Biochemist: A tyrosine in a surface loop of the target meets both chains of this antibody Fv. The target is YukD, a protein of the WXG100 secretion system from Clostridium.

Target sequence: MNIRVTLDISTYKKGIIDIEVNVDQIIDECLRIVDENLNLNLKLKEINYCKSKRENRIISNYGSFKENNIYTGDILEFI

Starting design: VH: QITLKESGPTLVKPTQTLTLTCTFSGFSLSSSSDIVSWIRQPPGKALEWLASIRYSYRRYYNPSLKSRLTVTKDTSKNQVVLTMTNMDPVDTATYYCARGTPAYFDYWGQGTLVTVSS VL: DIQMTQSPSSLSTSVGDRVTITCRASQDIFNFLAWYQQKPGKAPKLLIYDASKLQSGVASRFSGSGSGTDFTFTISSLQPEDVATYFCQQGLVLPLTFGQGTKLEIK

Modelled complex:
Amino acid sequence: MNIRVTLDISTYKKGIIDIEVNVDQIIDECLRIVDENLNLNLKLKEINYCKSKRENRIISNYGSFKENNIYTGDILEFI
Amino acid sequence: QITLKESGPTLVKPTQTLTLTCTFSGFSLSSSSDIVSWIRQPPGKALEWLASIRYSYRRYYNPSLKSRLTVTKDTSKNQVVLTMTNMDPVDTATYYCARGTPAYFDYWGQGTLVTVSS
Amino acid sequence: DIQMTQSPSSLSTSVGDRVTITCRASQDIFNFLAWYQQKPGKAPKLLIYDASKLQSGVASRFSGSGSGTDFTFTISSLQPEDVATYFCQQGLVLPLTFGQGTKLEIK
């Protein structure tokens, strides 16, 4: 199942990006792919978690969107 | 019923490569929700996380040991294999495989003591 | 790496007593903390996850609290079968790290 979510990377001054992903995708892998495709030069080893703005909770980047109950319309703020 | 069991040699000489197999039942790495991990415990010391593997072949390694560790899986056999190169007496420990999430380990194998000695 | 520091390192108390063990993380781990029980020669058993949630099948006398860097594990009324070593573990940042343990004994 695919969902549409927003990746908020503004803490690292790299903007806000809307994506479509499979719910089984791992969040850290998703971030790595975005980093590579957009040449963002993120320090990926330093980015271990994000915040779901819709649910106001901290999420480990080492889980999938499904494991973290992330659905279409959510905004993940990387911190 | 979820179970895990570690198998492999109990005695290894320094510089040799350790290969351990985790055989599990009651769940499958064919779904995206389960993670199998290797954790070790030297006698009388704290647990140390070594590596984890998922359905997607995504692997995570403890950075302090990364150059020495490889984790692989055989989903058809419900097995995960840990390989650790260049064993040293300080690597003597009980080695566990465990199921869990990215954050914690809810089912553990009984463990296997691996002694590294001349 | 996130260091996990437990206190006390050992504890001796009586059956029926309230037991409190603390765990401190070297940085904010929010609620990503688990507690395990380990008896001699056995694998750890998960008791508490997400700092305060009781694992299925675990006795209700066990509880956890805290967030951020300071966490507490409590046994409301110590039973003879609770003699074990107890470990905390942070689950937010790789490498996953464990406390050194607290050995619990009965007087």

With each chain numbered sequentially, what should I know about the site?

Structural biologist: That tyrosine is target Y62. The site also offers the hydrophobic I26, Y49 and I58 and the acidic D24, D28, E29 and E67. Every structure and change in binding here is predicted, not measured.

Biochemist: Start with heavy R58Y in CDR-H2: gain, loss, or wash?

Structural biologist: A predicted gain, so it carries forward. The arginine forms salt bridges with target D28 and E29. Tyrosine gives those up, but stays against E29, hydrogen-bonds to D28 and reaches I26. A ring with a polar tip may suit this border between hydrophobic and acidic surface.

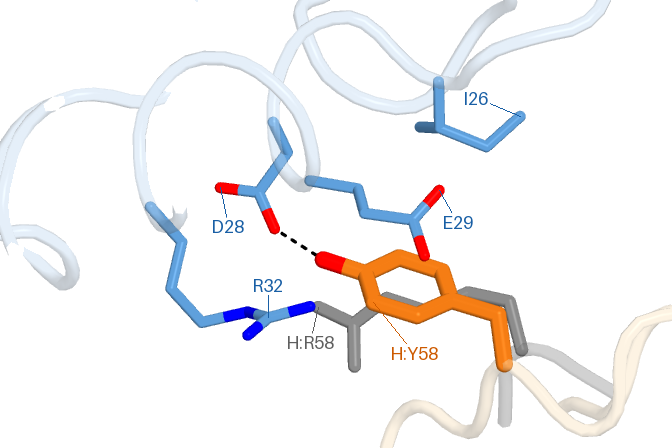
Heavy R58Y, with the old side chain in gray, the new one in orange, and target I26, D28, E29 and R32 in blue. Dashes in these pictures mark polar contacts in a single prediction; the text follows the consensus of the predictions, so the two can differ.

Biochemist: Does heavy S32E, in CDR-H1, hurt or help?

Structural biologist: It hurts predicted binding badly. Serine sits against target D24 and hydrogen-bonds to it, whereas the variant cannot be placed reliably on the target. A longer, negative side chain probably fits poorly beside that aspartate.

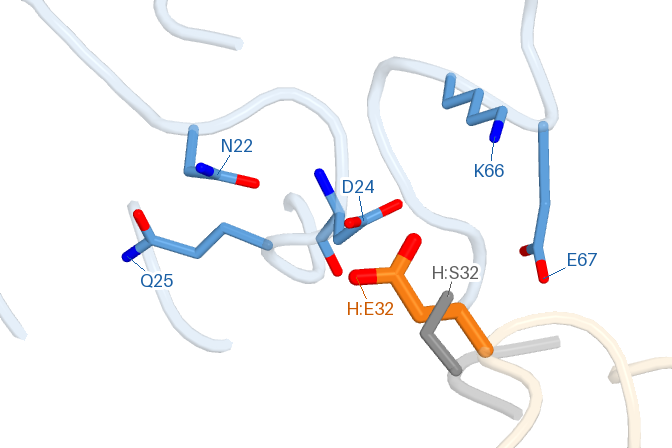
Heavy S32E laid onto the earlier design's pose, with target D24, Q25, K66 and E67.

Biochemist: Does light L94S, in CDR-L3, compromise recognition?

Structural biologist: Yes, severely, in the prediction. Leucine rests against target Y62 while its backbone hydrogen-bonds to N48. With serine, no dependable binding mode emerges. Serine could offer the same backbone bond, so I suspect the missing hydrophobic bulk.

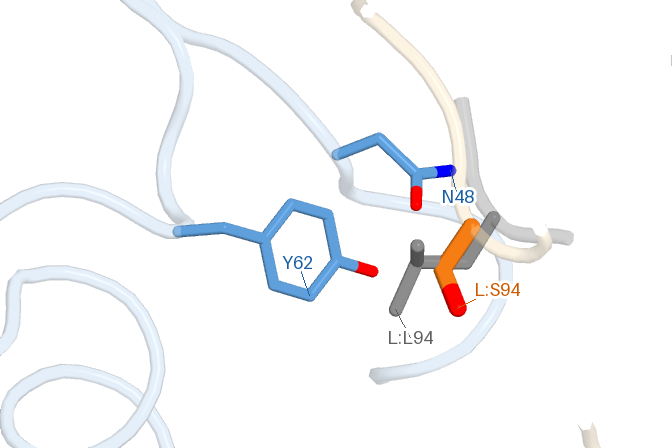
Light L94S with target N48 and Y62.

Biochemist: Is heavy P102D, in CDR-H3, expected to increase affinity?

Structural biologist: No, a large decrease is expected. Proline also lies against target Y62, and the variant's placement is uncertain. Aspartate puts a charge where a nonpolar ring was and may loosen the loop as well.

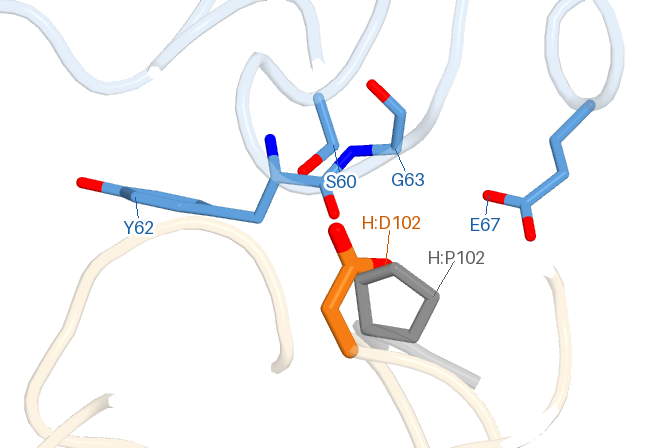
Heavy P102D laid onto the earlier design's pose, with target S60, Y62, G63 and E67.

Biochemist: A quick check on light F30Y in CDR-L1: gain, loss, or wash?

Structural biologist: A large predicted loss. Phenylalanine covers Y49 and I58 on the target's strands, and adding just a hydroxyl leaves no trustworthy complex. Perhaps the patch has no room or partner for a polar group.

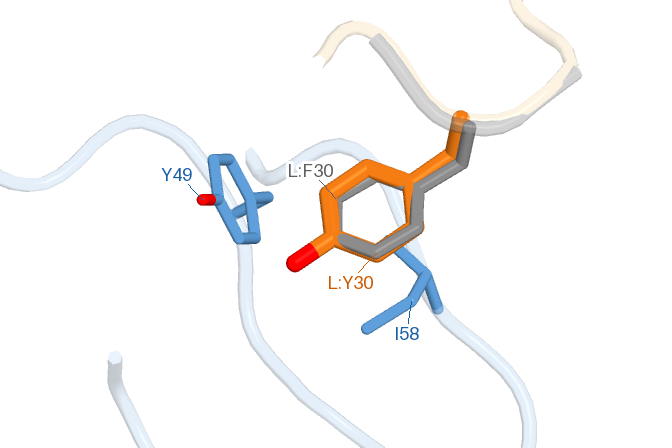
Light F30Y with target Y49 and I58.

Biochemist: Tell me whether light F30N hurts or helps.

Structural biologist: It hurts, with far weaker binding predicted and again no well-defined complex. Asparagine is small and polar, an unlikely substitute for a ring against target Y49 and I58. Both replacements suggest that this spot prefers a nonpolar side chain.

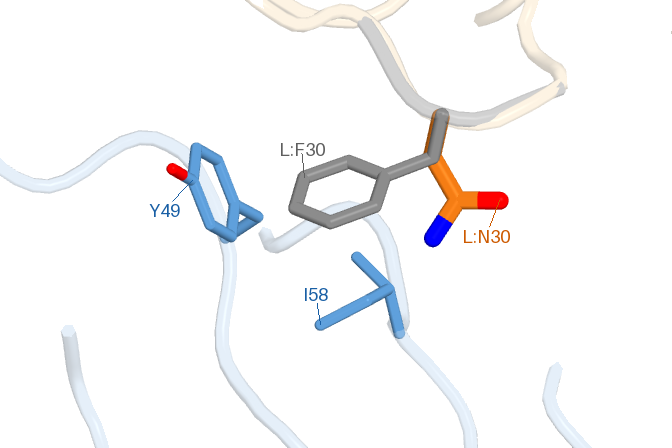
Light F30N laid onto the earlier design's pose, with target Y49 and I58.

Biochemist: Does heavy Y58L compromise recognition of the target?

Structural biologist: Yes, it is predicted to bind less well than the best design so far. Leucine still touches target I26 and E29 but loses the hydrogen bond to D28, and a new contact between light F32 and target S60 does not compensate. Hydrophobic contact alone seems insufficient here, so tyrosine stays.

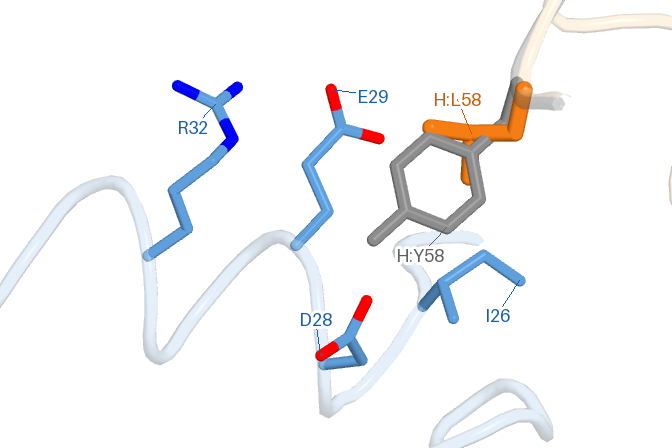
Heavy Y58L with target I26, D28, E29 and R32.

Biochemist: Should we expect higher affinity from light L92F in CDR-L3?

Structural biologist: No, a steep drop is expected. Leucine leans on target Y49, and with phenylalanine the antibody finds no convincing position. The larger, rigid ring may not fit there.

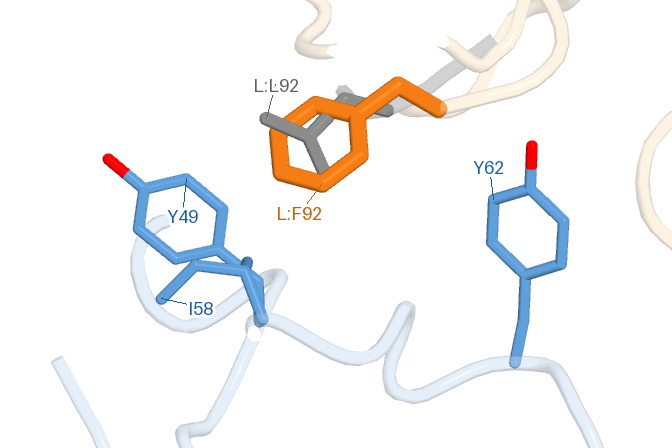
Light L92F with target Y49, I58 and Y62.

Biochemist: Is heavy I35R, in CDR-H1, a gain, a loss, or a wash?

Structural biologist: A computed gain, and it joins heavy R58Y in the best design so far. Isoleucine has no lasting contact with the target. Arginine forms a salt bridge with target E67 and a hydrogen bond to the Y62 backbone, taking both over from heavy R54, which now bonds to the backbone of target D24. Heavy Y58 also gains a hydrogen bond to target R32, and heavy Y60 to target D28. The benefit may lie in this wider rearrangement.

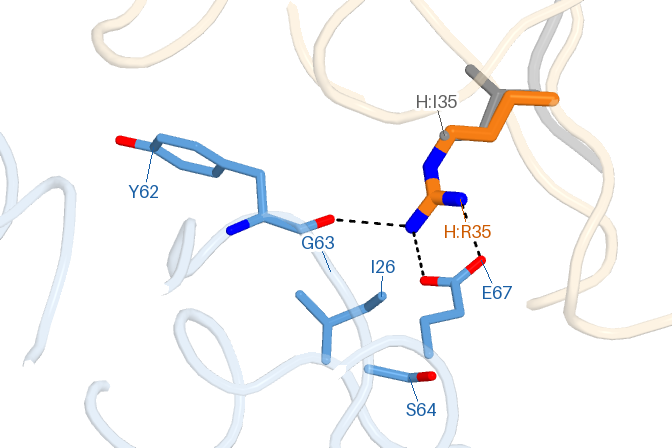
Heavy I35R with target I26, Y62, S64 and E67.

Biochemist: Does heavy Y60P, in CDR-H2, help binding or hurt it?

Structural biologist: It is predicted to hurt. Tyrosine hydrogen-bonds to target D28 and lies against Y62, while proline holds neither. The bonds from heavy Y58 to target R32 and from light L94 to target N48 also disappear. Heavy P102 picks up target G63 and E67, and light L92 picks up target S60, but these apparently cannot replace a side chain that serves both an acid and a ring.

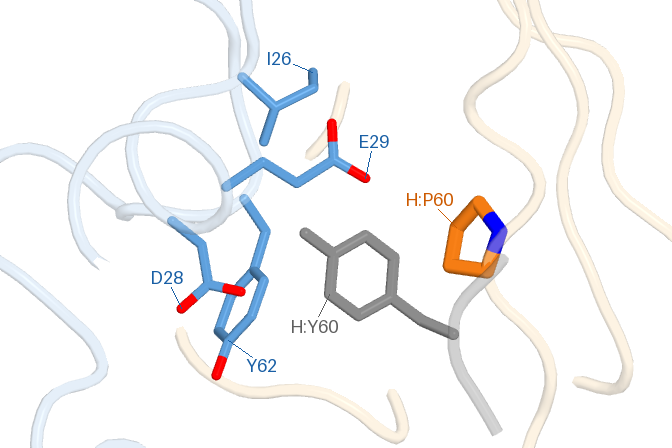
Heavy Y60P with target I26, D28, E29 and Y62.

Biochemist: Is recognition compromised by heavy R35Q?

Structural biologist: No, predicted recognition is about the same. Glutamine does not consistently reach the target, but heavy R54 resumes the bonds to target E67 and the Y62 backbone. Heavy Y55 takes its place at the backbone of target D24, and heavy Y58 loses its bond to target R32. Neighbors seem able to cover for the missing arginine. With no clear gain, heavy R35 stays.

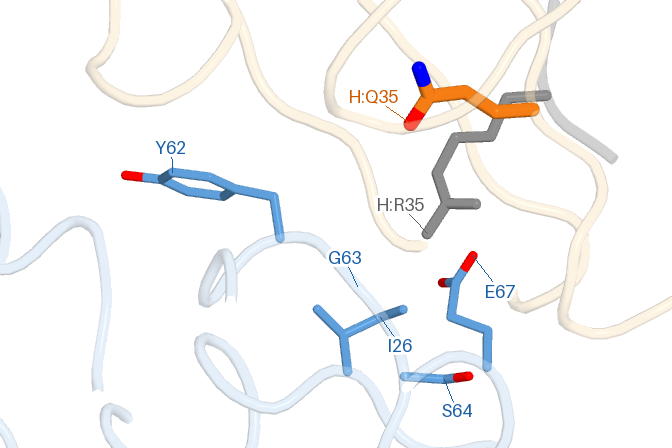
Heavy R35Q with target I26, Y62, S64 and E67.

Biochemist: Is heavy R54Y, in CDR-H2, expected to raise affinity?

Structural biologist: Yes, an increase is expected, making heavy R58Y/I35R/R54Y the best design so far. Both side chains touch target I26, but arginine bonds to the backbone of D24 and tyrosine to that of Y62. Heavy R35 gives up its own bond to that backbone, and heavy S32 gains one to target S64. With heavy R35 already paired with target E67, another positive charge nearby may be unhelpful.

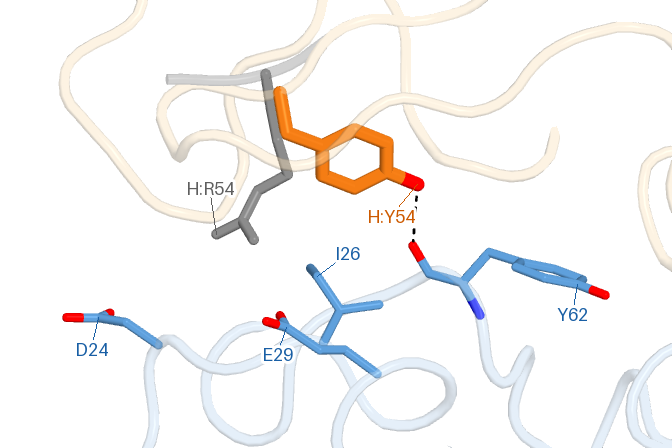
Heavy R54Y with target D24, I26, E29 and Y62.

Biochemist: And heavy Y54G: gain, loss, or wash?

Structural biologist: A predicted wash, so tyrosine is kept. Glycine loses the contact with target I26 and the bond to the Y62 backbone, although heavy R35 recovers that bond. The earlier gain may therefore owe more to removing arginine than to adding a ring.

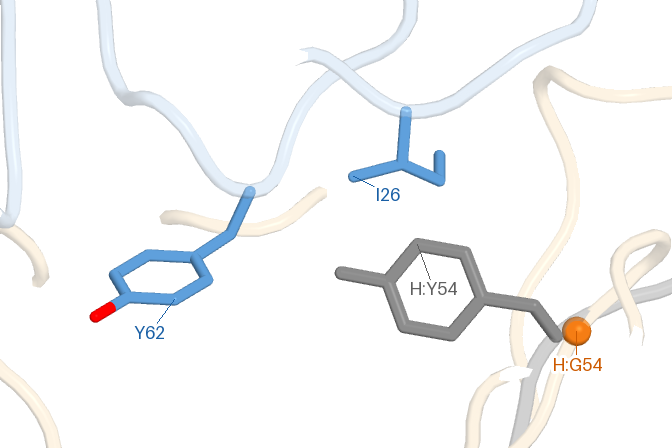
Heavy Y54G with target I26 and Y62.

Biochemist: Say whether light L94Y hurts or helps.

Structural biologist: It hurts modelled binding. Tyrosine still meets target Y62, but the backbone hydrogen bond to N48 is lost, even as light F32 gains contact with target S60. Taken with the serine variant, this suggests that leucine is large enough to cover Y62 without displacing its own backbone.

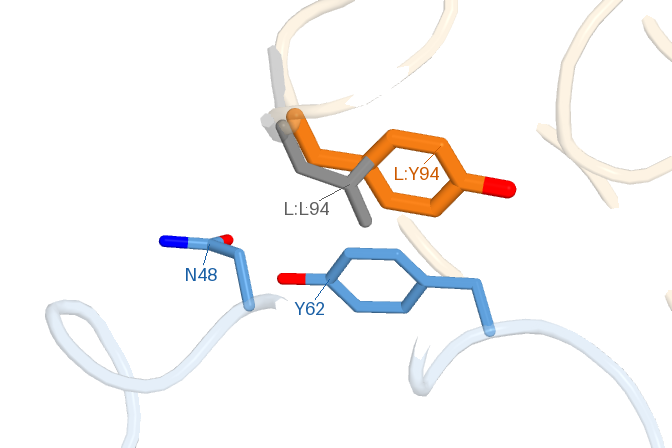
Light L94Y with target N48 and Y62.

Biochemist: With heavy I35R/R54Y now in place, does light L92F compromise recognition?

Structural biologist: Yes, predicted binding is again far worse. This time the complex is defined, and phenylalanine touches target Y49 as leucine does. The contacts do not explain the loss.

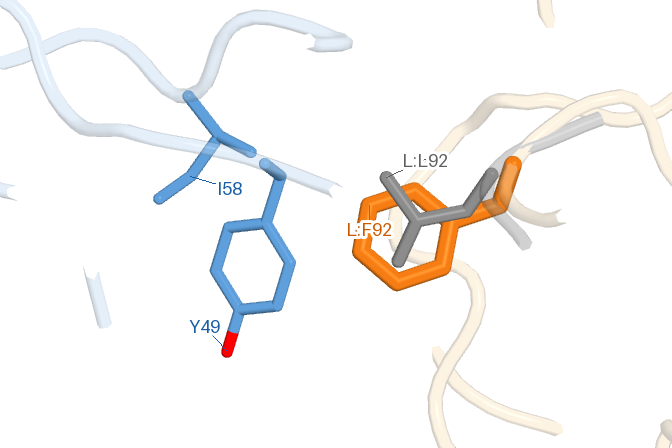
Light L92F with target Y49 and I58.

Biochemist: Would you expect light L92T to increase affinity?

Structural biologist: No, a large decrease is expected. Threonine also keeps the contact with target Y49, so again the contacts give no explanation. Since a larger ring and a smaller polar side chain both fare poorly, leucine's particular shape probably matters.

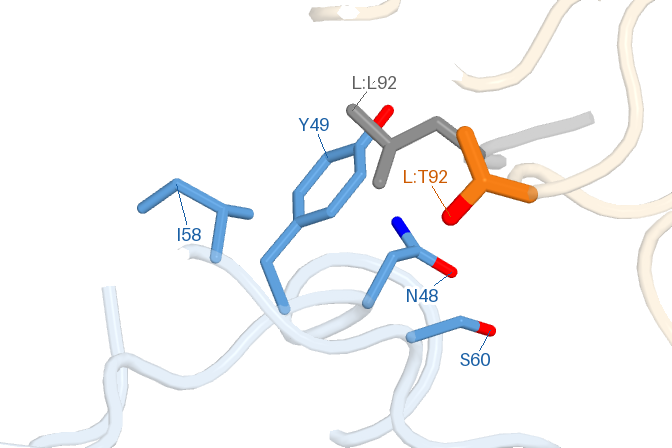
Light L92T with target N48, Y49, I58 and S60.

Biochemist: Which design comes out best overall?

Structural biologist: Heavy I35R/R54Y/R58Y with the light chain unchanged. It is predicted to bind far better than the start, and its interface is modelled with confidence.

Its sequence: VH: QITLKESGPTLVKPTQTLTLTCTFSGFSLSSSSDRVSWIRQPPGKALEWLASIYYSYYRYYNPSLKSRLTVTKDTSKNQVVLTMTNMDPVDTATYYCARGTPAYFDYWGQGTLVTVSS VL: DIQMTQSPSSLSTSVGDRVTITCRASQDIFNFLAWYQQKPGKAPKLLIYDASKLQSGVASRFSGSGSGTDFTFTISSLQPEDVATYFCQQGLVLPLTFGQGTKLEIK

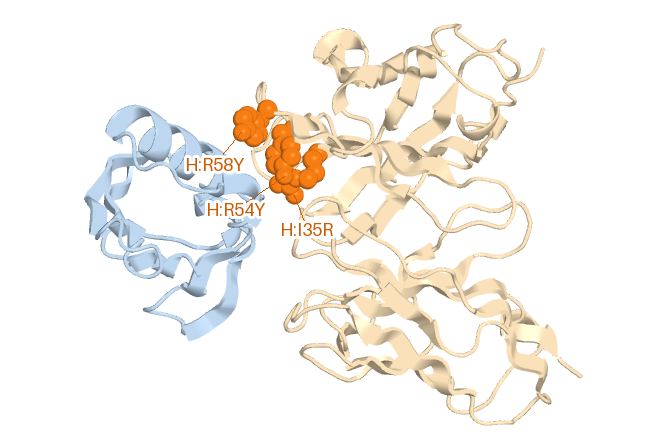
The whole final complex, with the target in pale blue, the binder in pale orange, and the side chains that differ from the start as orange spheres.

Biochemist: So what does this target want from a binder?

Structural biologist: The predictions favor closely fitting nonpolar side chains around its tyrosines: heavy P102 and light L94 against target Y62, light L92 against target Y49, and light F30 across target Y49 and I58. Along the helix bearing target D28, E29 and R32, they favor tyrosines at heavy 58 and 60, which combine ring contact with hydrogen bonding. Beside target D24, they favor the small, neutral heavy S32.

Target E67 pairs with an arginine from either heavy 35 or heavy 54, and one appears to be enough. With heavy R35 present, heavy 54 accepts tyrosine or glycine about equally.

The predictions argue against acids at heavy 32 and 102, leucine at heavy 58, proline at heavy 60, polar groups at light 30, and exchanging light L92 or L94 for an aromatic or small polar residue.